The target is an iron chaperone from Lactobacillaceae.

Target sequence: MNAEILEYIDNISNAENRKKFKSIIDWTMTNYPKLDMRMAWNQPTFTDHGTFIVSYKSTIDHISVTSEVYTIQKFTKEIRNSGYKYGKMTYQIPYSENFDSKLLQTLIDFNISDKRDTTRFWRKNSDA

Starting binder sequence: PSEAEARLRLLLELIEQFRYYLKEGGPEGFDEDDQAMLQAMLQQAEQPRNYEEFENDLDLEQALLFLAQLFGPPPEKEEEEEAEEEKKEGD

Modelled complex:
């Protein structure tokens, strides 16, 4: 884990939130060791062969998980079934809960597979 | 102005259009976390820079491509918020 990511984690002031945020980063690294990880847009960001896969931001009461609009829309039912709030391209994992690793795995696996042949960082519309 | 200076001016105008749109609440259905992510993407544009420095900032470039795809192409010049006095095509 590089120094910028460690500093981001160290700056999470609540100790339990810091531990939980670190655990989702560690989980992602452990289960997806081929993803590249770095700071982008002031948050830990994971990419695969130069394409966006997932990004995480700590807030006061939840972890914000960023994916692409297409991916969130595709898995809206699964996100709702986990009980998580969601927007168009993000969903929220409350710090009061353990994260649903099955849901996160579903989203990450889909992005890795669906984007494996593209060289663009972001998805194009339906004809990408 | 040089080609590089003209392109920088257009990119800075595009950035300001996205900032204004996000300040007005952004696209329908985007929640607070969505909007915070869009704002973080634009945060790297706060530093003064020449076109070469702008072009070499790959994170900002990818952020602008995301925003353009999300909102569609930048509006034509005649559709700016002041367009009522600018009725002809383009500025």
């Amino acid at each position: 884990m590089n120094a910028e990511i460690l500093e981001y984690i160290d700056n999470i002031s609540n100790a339990e939130n810091r531990k939980k945020f670190k655990s989702i980063i560690d989980w992602t690294m452990t289960n997806y060791p081929k993803l590249d990880m770095r700071m982008a847009w002031n948050q830990p960001t994971f990419t695969d062969h130069g394409t966006f896969i997932v990004s995480y931001k700590s807030t006061i009461d939840h972890i914000s998980v960023t994916s692409e609009v297409y991916t969130i829309q595709k898995f809206t039912k699964e996100i709702r079934n986990s009980g998580y709030k969601y927007g168009k391209m993000t969903y929220q994992i409350p710090y009061s809960e353990n994260f649903d690793s099955k849901l996160l795995q579903t989203l990450i696996d889909f992005n890795i597979s669906d984007k494996r042949d593209t060289t663009r960082f972001w998805r194009k519309n339906s004809d990408a | 102005p040089s080609e590089a200076e003209a392109r920088l001016r257009l990119l800075l105008e595009l950035i300001e259009q996205f900032r204004y749109y996000l300040k007005e609440g952004g696209p329908e259905g985007f929640d607070e976390d969505d909007q915070a992510m869009l704002q973080a993407m634009l945060q790297q544009a706060e530093q003064p820079r020449n076109y070469e420095e702008f072009e070499n900032d790959l994170d900002l470039e990818q952020a602008l491509l995301f925003l353009a795809q999300l909102f569609g192409p930048p509006p034509e010049k005649e559709e700016e918020e002041e367009a009522e006095e600018e009725k002809k095509e383009g500025d």

Every structure and binding outcome described here comes from computation, not from measurement.

## Mutant 1

What happens when the starting binder takes Asp34 to Thr in helix 2 and Gln69 to Phe in helix 4?

Result: The pair is predicted to diminish binding. Asp34 hydrogen-bonds to the target's backbone at Lys88, Met89 and Thr90, and to the Thr90 side chain. Thr34 only rests against Met89, probably because it lacks a carboxylate to accept those bonds. Phe69 trades a hydrogen bond to the target's Arg123 backbone for contact with Asn125 and Ala128. The starting design remains the incumbent, the best so far.

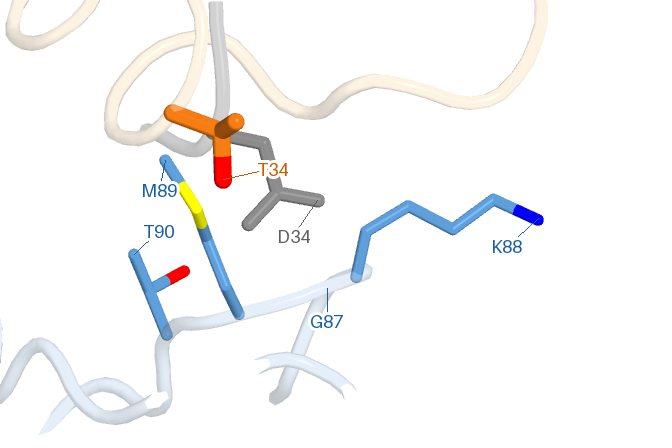
Asp34 to Thr beside target residues Gly87 to Thr90, with the old side chain gray, the new one orange and the target blue. These views use one predicted model apiece and draw its polar contacts as dashes; the text goes by what most predictions agree on, which may be fewer bonds.

## Mutant 2

How does the binder fare with Gly29 to Leu in a loop and Phe66 to Tyr in helix 4?

Result: These substitutions are predicted to diminish binding. Leu29 gains a backbone hydrogen bond to the target's Lys88. Phe66 lies against the target's Met89 and Trp122, whereas Tyr66 bonds to the Val69 backbone and keeps only Trp122. Losing the nonpolar contact with Met89 may outweigh the new bonds.

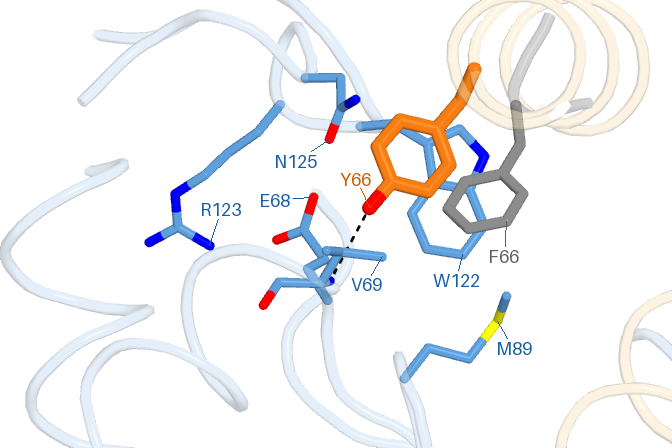
Phe66 to Tyr, with target residues including Val69, Met89 and Trp122.

## Mutant 3

What follows from Phe30 to Leu and Asp31 to Ala in the binder's loop, along with Phe66 to Lys?

Result: Together they are predicted to diminish binding. Both phenylalanines touch the target's Met89, and neither replacement does. Ala31 also cannot make Asp31's hydrogen bond to the target's Gly87 backbone. Any of these losses could contribute.

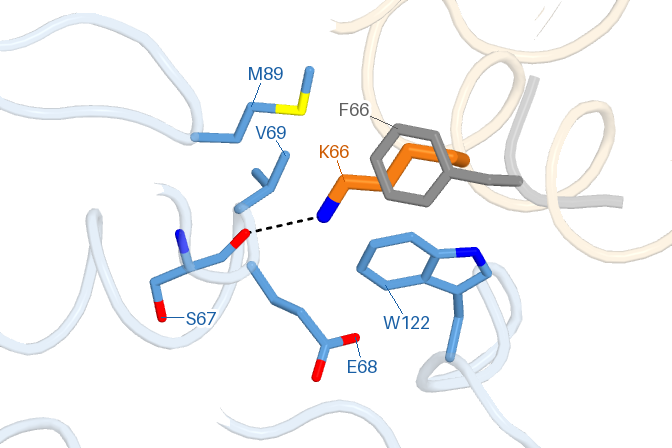
Phe66 to Lys, with target residues including Met89 and Trp122.

## Mutant 4

What about Phe30 to Ile, combined with Ala40 to Arg in helix 2?

Result: This mutant is also predicted to diminish binding. Ile30 only grazes the target's Lys88, where the larger ring covers both Lys88 and Met89. Arg40 keeps alanine's contact with the target's Trp41 and bonds to its backbone, but brings a positive charge near the target's Lys57, which likely repels it.

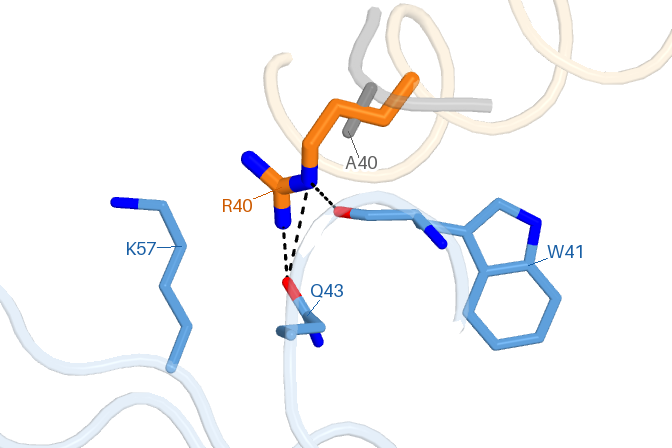
Ala40 to Arg near the target's Trp41, Gln43 and Lys57.

## Mutant 5

How do Gln43 to Arg in helix 2 and Gln62 to Pro in helix 4 affect the binder?

Result: They are predicted to diminish binding. Arg43 drops glutamine's hydrogen bond to the target's Asn42 and finds no lasting partner. Pro62 loses both the contact with the target's Phe121 and a backbone hydrogen bond to Trp122. Proline may also distort the helix.

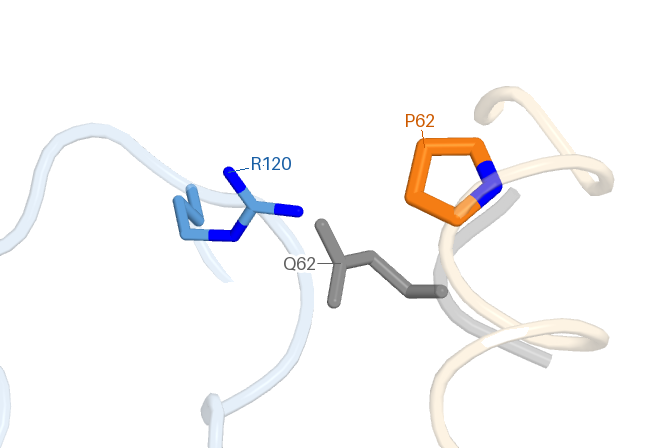
Gln62 to Pro near the target's Arg120, with the old binder superimposed on the new pose.

## Mutant 6

What comes of Asp34 to Leu with Phe66 to Val?

Result: The combination is predicted to diminish binding sharply. The model cannot place this mutant reliably, so its contacts are unknown. Leucine's side chain cannot make Asp34's hydrogen bonds, and valine is probably too short to span the target's Met89 and Trp122.

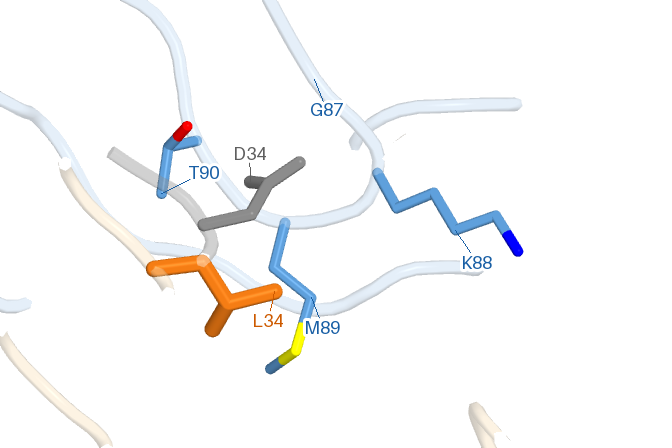
Asp34 to Leu beside the target's Gly87, Lys88, Met89 and Thr90.

## Mutant 7

How does the binder respond to Asp34 to Glu with Phe66 to Tyr?

Result: Even this conservative pair is predicted to diminish binding. Glu34 keeps aspartate's hydrogen bonds, and Tyr66 here touches both Met89 and Trp122 of the target, so these contacts do not explain the decline. The binder's Asp31 does lose hold of the target's Gly87, perhaps because the longer glutamate shifts the neighboring loop.

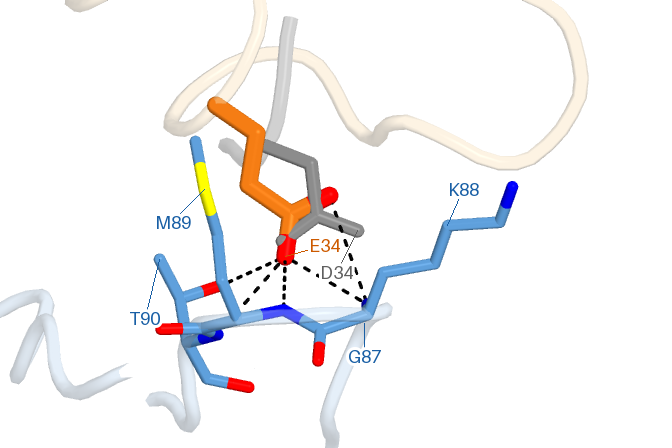
Asp34 to Glu beside target residues Gly87 to Thr90.

## Mutant 8

What is the effect of Leu58 to Glu and Asp59 to Leu in helix 4, plus Glu89 to Asn in helix 5?

Result: The trio is predicted to boost binding. The salt bridge to the target's Arg38 passes from Asp59 to Glu58, a position that previously had no stable contact. Leu59 keeps a backbone hydrogen bond to the target's Trp41 and now nestles against its Arg38, Ala40 and Trp41. The gain plausibly comes from adding nonpolar contact while retaining the charge pair. Position 89 stays off the interface. All three substitutions carry forward in the new incumbent.

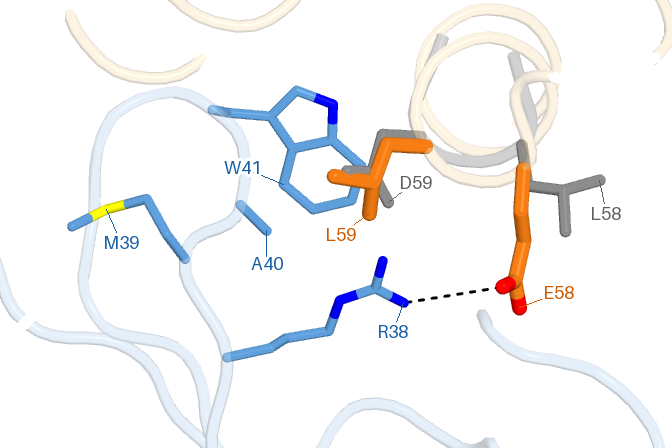
Asp59 to Leu and Leu58 to Glu beside target residues Arg38 to Trp41.

## Mutant 9

What do Glu28 to Val in the loop and Ala40 to Tyr do to this incumbent?

Result: They are predicted to diminish binding greatly, and no dependable pose emerges. In the incumbent, Glu28 only brushes the target's Lys88, while the binder's Ala40 sits against the target's Trp41. Arginine at position 40 also appears in a poorer mutant, so space there may be limited.

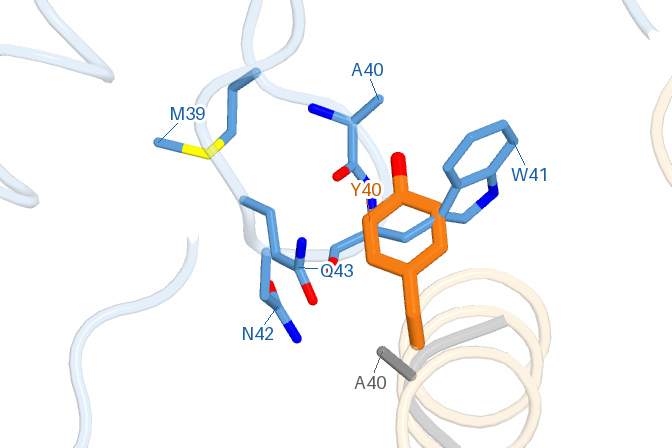
Ala40 to Tyr near target residues Met39 to Gln43, with the mutant overlaid on the earlier pose.

## Mutant 10

Where do Met37 to Tyr in helix 2, with Ala63 to Glu and Phe66 to Tyr in helix 4, leave the binder?

Result: This set is predicted to diminish binding steeply. Its position on the target is uncertain. The original side chains make largely nonpolar contacts: Met37 with the target's Trp41, Thr66 and Met89, Ala63 with Trp41, and Phe66 with Met89 and Trp122. Burying two hydroxyls and a charge there could be costly.

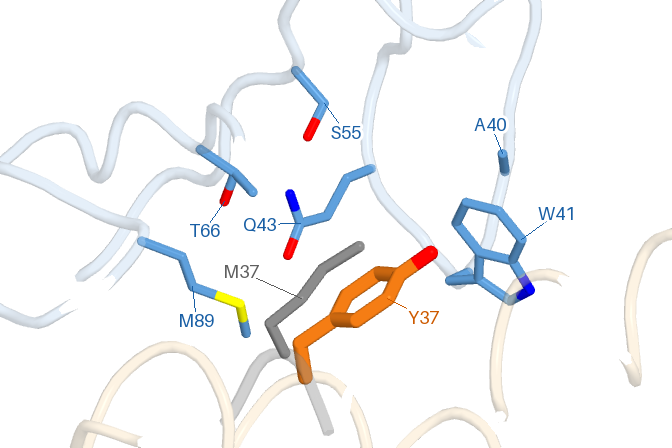
Met37 to Tyr near target residues including Trp41, Thr66 and Met89, with the mutant overlaid on the earlier pose.

## Mutant 11

What if the binder takes Ala63 to Pro and Phe66 to Met?

Result: The two are predicted to diminish binding. Met66 still reaches the target's Met89 and Trp122, but Pro63 loses alanine's contact with Trp41, as does the binder's neighboring Gln62. A proline-induced bend in helix 4 could account for this.

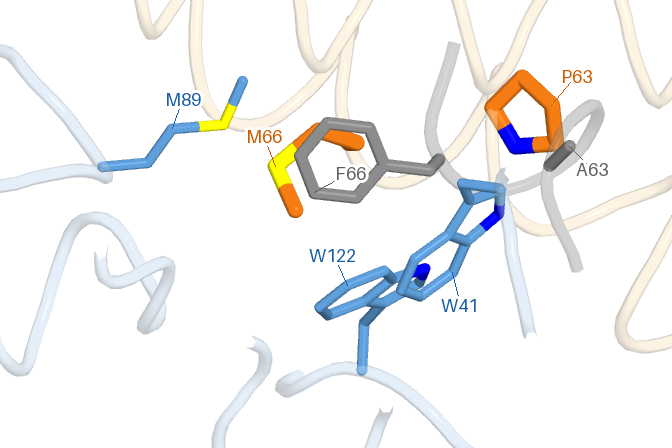
Phe66 to Met and Ala63 to Pro, with the target's Trp41, Met89 and Trp122.

## Mutant 12

How does helix 2 respond to Asp34 to Ser, Met37 to Glu and Met41 to Glu?

Result: The three are predicted to diminish binding severely, leaving no trustworthy model of the complex. Serine is unlikely to reproduce aspartate's hydrogen bonds. The glutamates put charges where the methionines meet the target's Trp41, Met89 and Trp122, a surface probably ill suited to them.

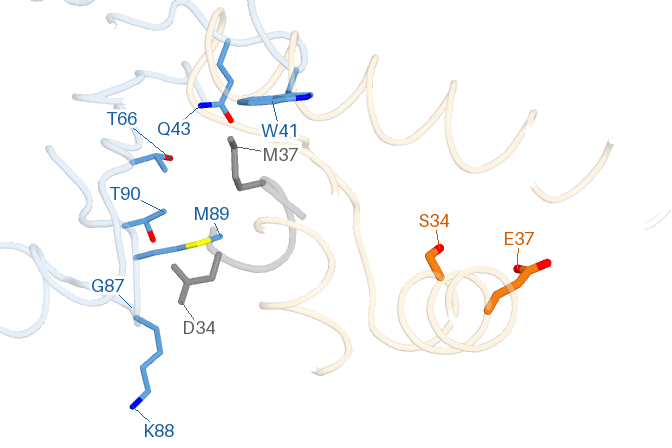
Asp34 to Ser and Met37 to Glu near target residues including Trp41 and Gly87 to Thr90, with the mutant overlaid on the earlier pose.

## Mutant 13

What is the outcome of Met41 to Pro with Phe66 to Leu?

Result: This pairing is predicted to diminish binding by a wide margin. The binder's Met41 contacts the target's Trp41 and Trp122, whereas proline only skims Trp41. Leu66 keeps Trp122 but loses Met89. Glu58's salt bridge to the target's Arg38 also disappears, suggesting a wider disturbance.

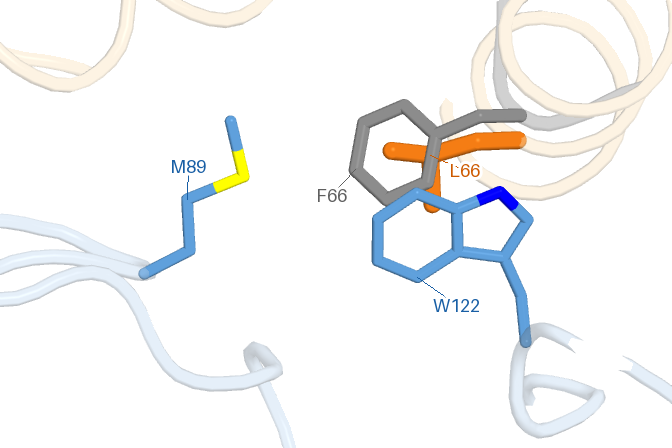
Phe66 to Leu beside the target's Met89 and Trp122.

## Mutant 14

What happens with Met37 to Phe and Gln62 to Tyr?

Result: These substitutions are predicted to boost binding. Phe37 keeps methionine's contacts with the target's Trp41, Thr66 and Met89 and adds Gln43 and Trp122. Tyr62 preserves glutamine's contacts with the target's Trp41 and Phe121 and its backbone hydrogen bond to Trp122. The rings probably fill this aromatic surface more fully, though their separate contributions are unknown. Mutant 10, with tyrosine at 37, differs by a hydroxyl here but also at other positions. Both substitutions join the incumbent.

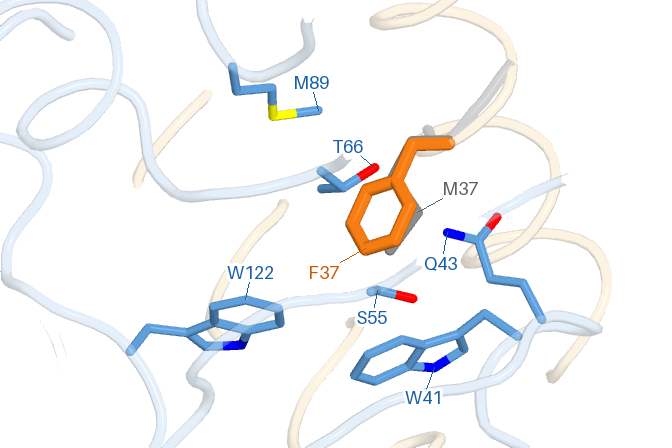
Met37 to Phe among target residues including Trp41, Gln43, Thr66, Met89 and Trp122.

## Mutant 15

How do Gln44 to His in helix 2 and Leu65 to Glu in helix 4 compare with the incumbent?

Result: They are predicted to boost binding. His44 lies against the target's Trp41, as glutamine does, and Glu65 makes fuller contact with Trp122 than leucine. Meanwhile the binder's Gln43 loses its hydrogen bond to the target's Asn42. These small shifts do not clearly explain the gain. This mutant becomes the incumbent.

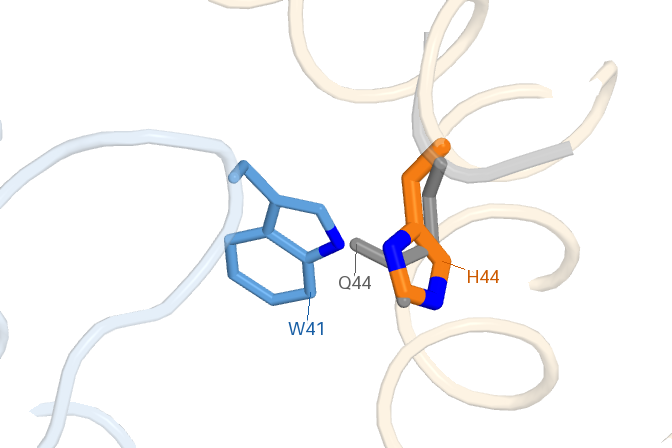
Gln44 to His beside the target's Trp41.

## Mutant 16

What do Lys88 to Pro in the binder's helix 5 and Asp91 to Asn at its end do?

Result: They are predicted to leave binding essentially unchanged. Neither position engages the target before or after, so a neutral outcome is unsurprising. The incumbent stays.

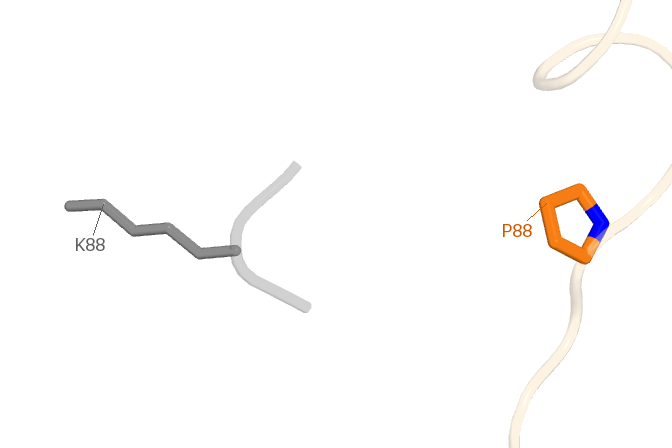
Lys88 to Pro, with the old binder superimposed on the new pose and no target residue near enough to show.

## The final design

Mutant 15 is the best overall, with a confidently modelled interface and far better predicted binding than the start. It carries Met37 to Phe, Gln44 to His, Leu58 to Glu, Asp59 to Leu, Gln62 to Tyr, Leu65 to Glu and Glu89 to Asn.

Final sequence: PSEAEARLRLLLELIEQFRYYLKEGGPEGFDEDDQAFLQAMLQHAEQPRNYEEFENDELLEYALEFLAQLFGPPPEKEEEEEAEEEKKNGD

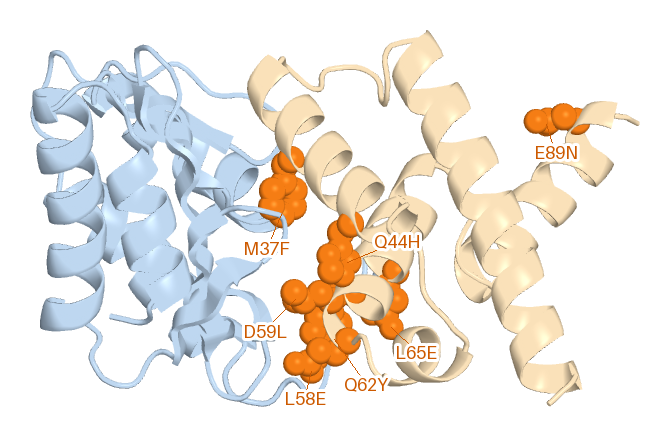
The final complex, with the target pale blue, the binder pale orange and side chains that differ from the start as orange spheres.

## What does this target want from a binder?

The predictions favor nonpolar and aromatic cover over the target's Trp41, Met89, Phe121 and Trp122. The binder supplies it with Phe30, Phe37, Leu38, Met41, Leu59, Tyr62 and Phe66, alongside small alanines at 40 and 63, with His44 and Glu65 at the edge.

They also favor acidic anchors. Asp34 bonds to target residues Lys88 to Thr90, Asp31 to Gly87, and Asp33 to His62, Ser64 and Gln92, while Glu58 pairs with Arg38.

The predictions disfavor replacing Asp34, Phe30 or Phe66, putting bulky residues at 40, adding charges at 37, 41 or 63, and placing proline in the contacting helices. Because every mutant combines substitutions, these preferences for individual positions remain inferences.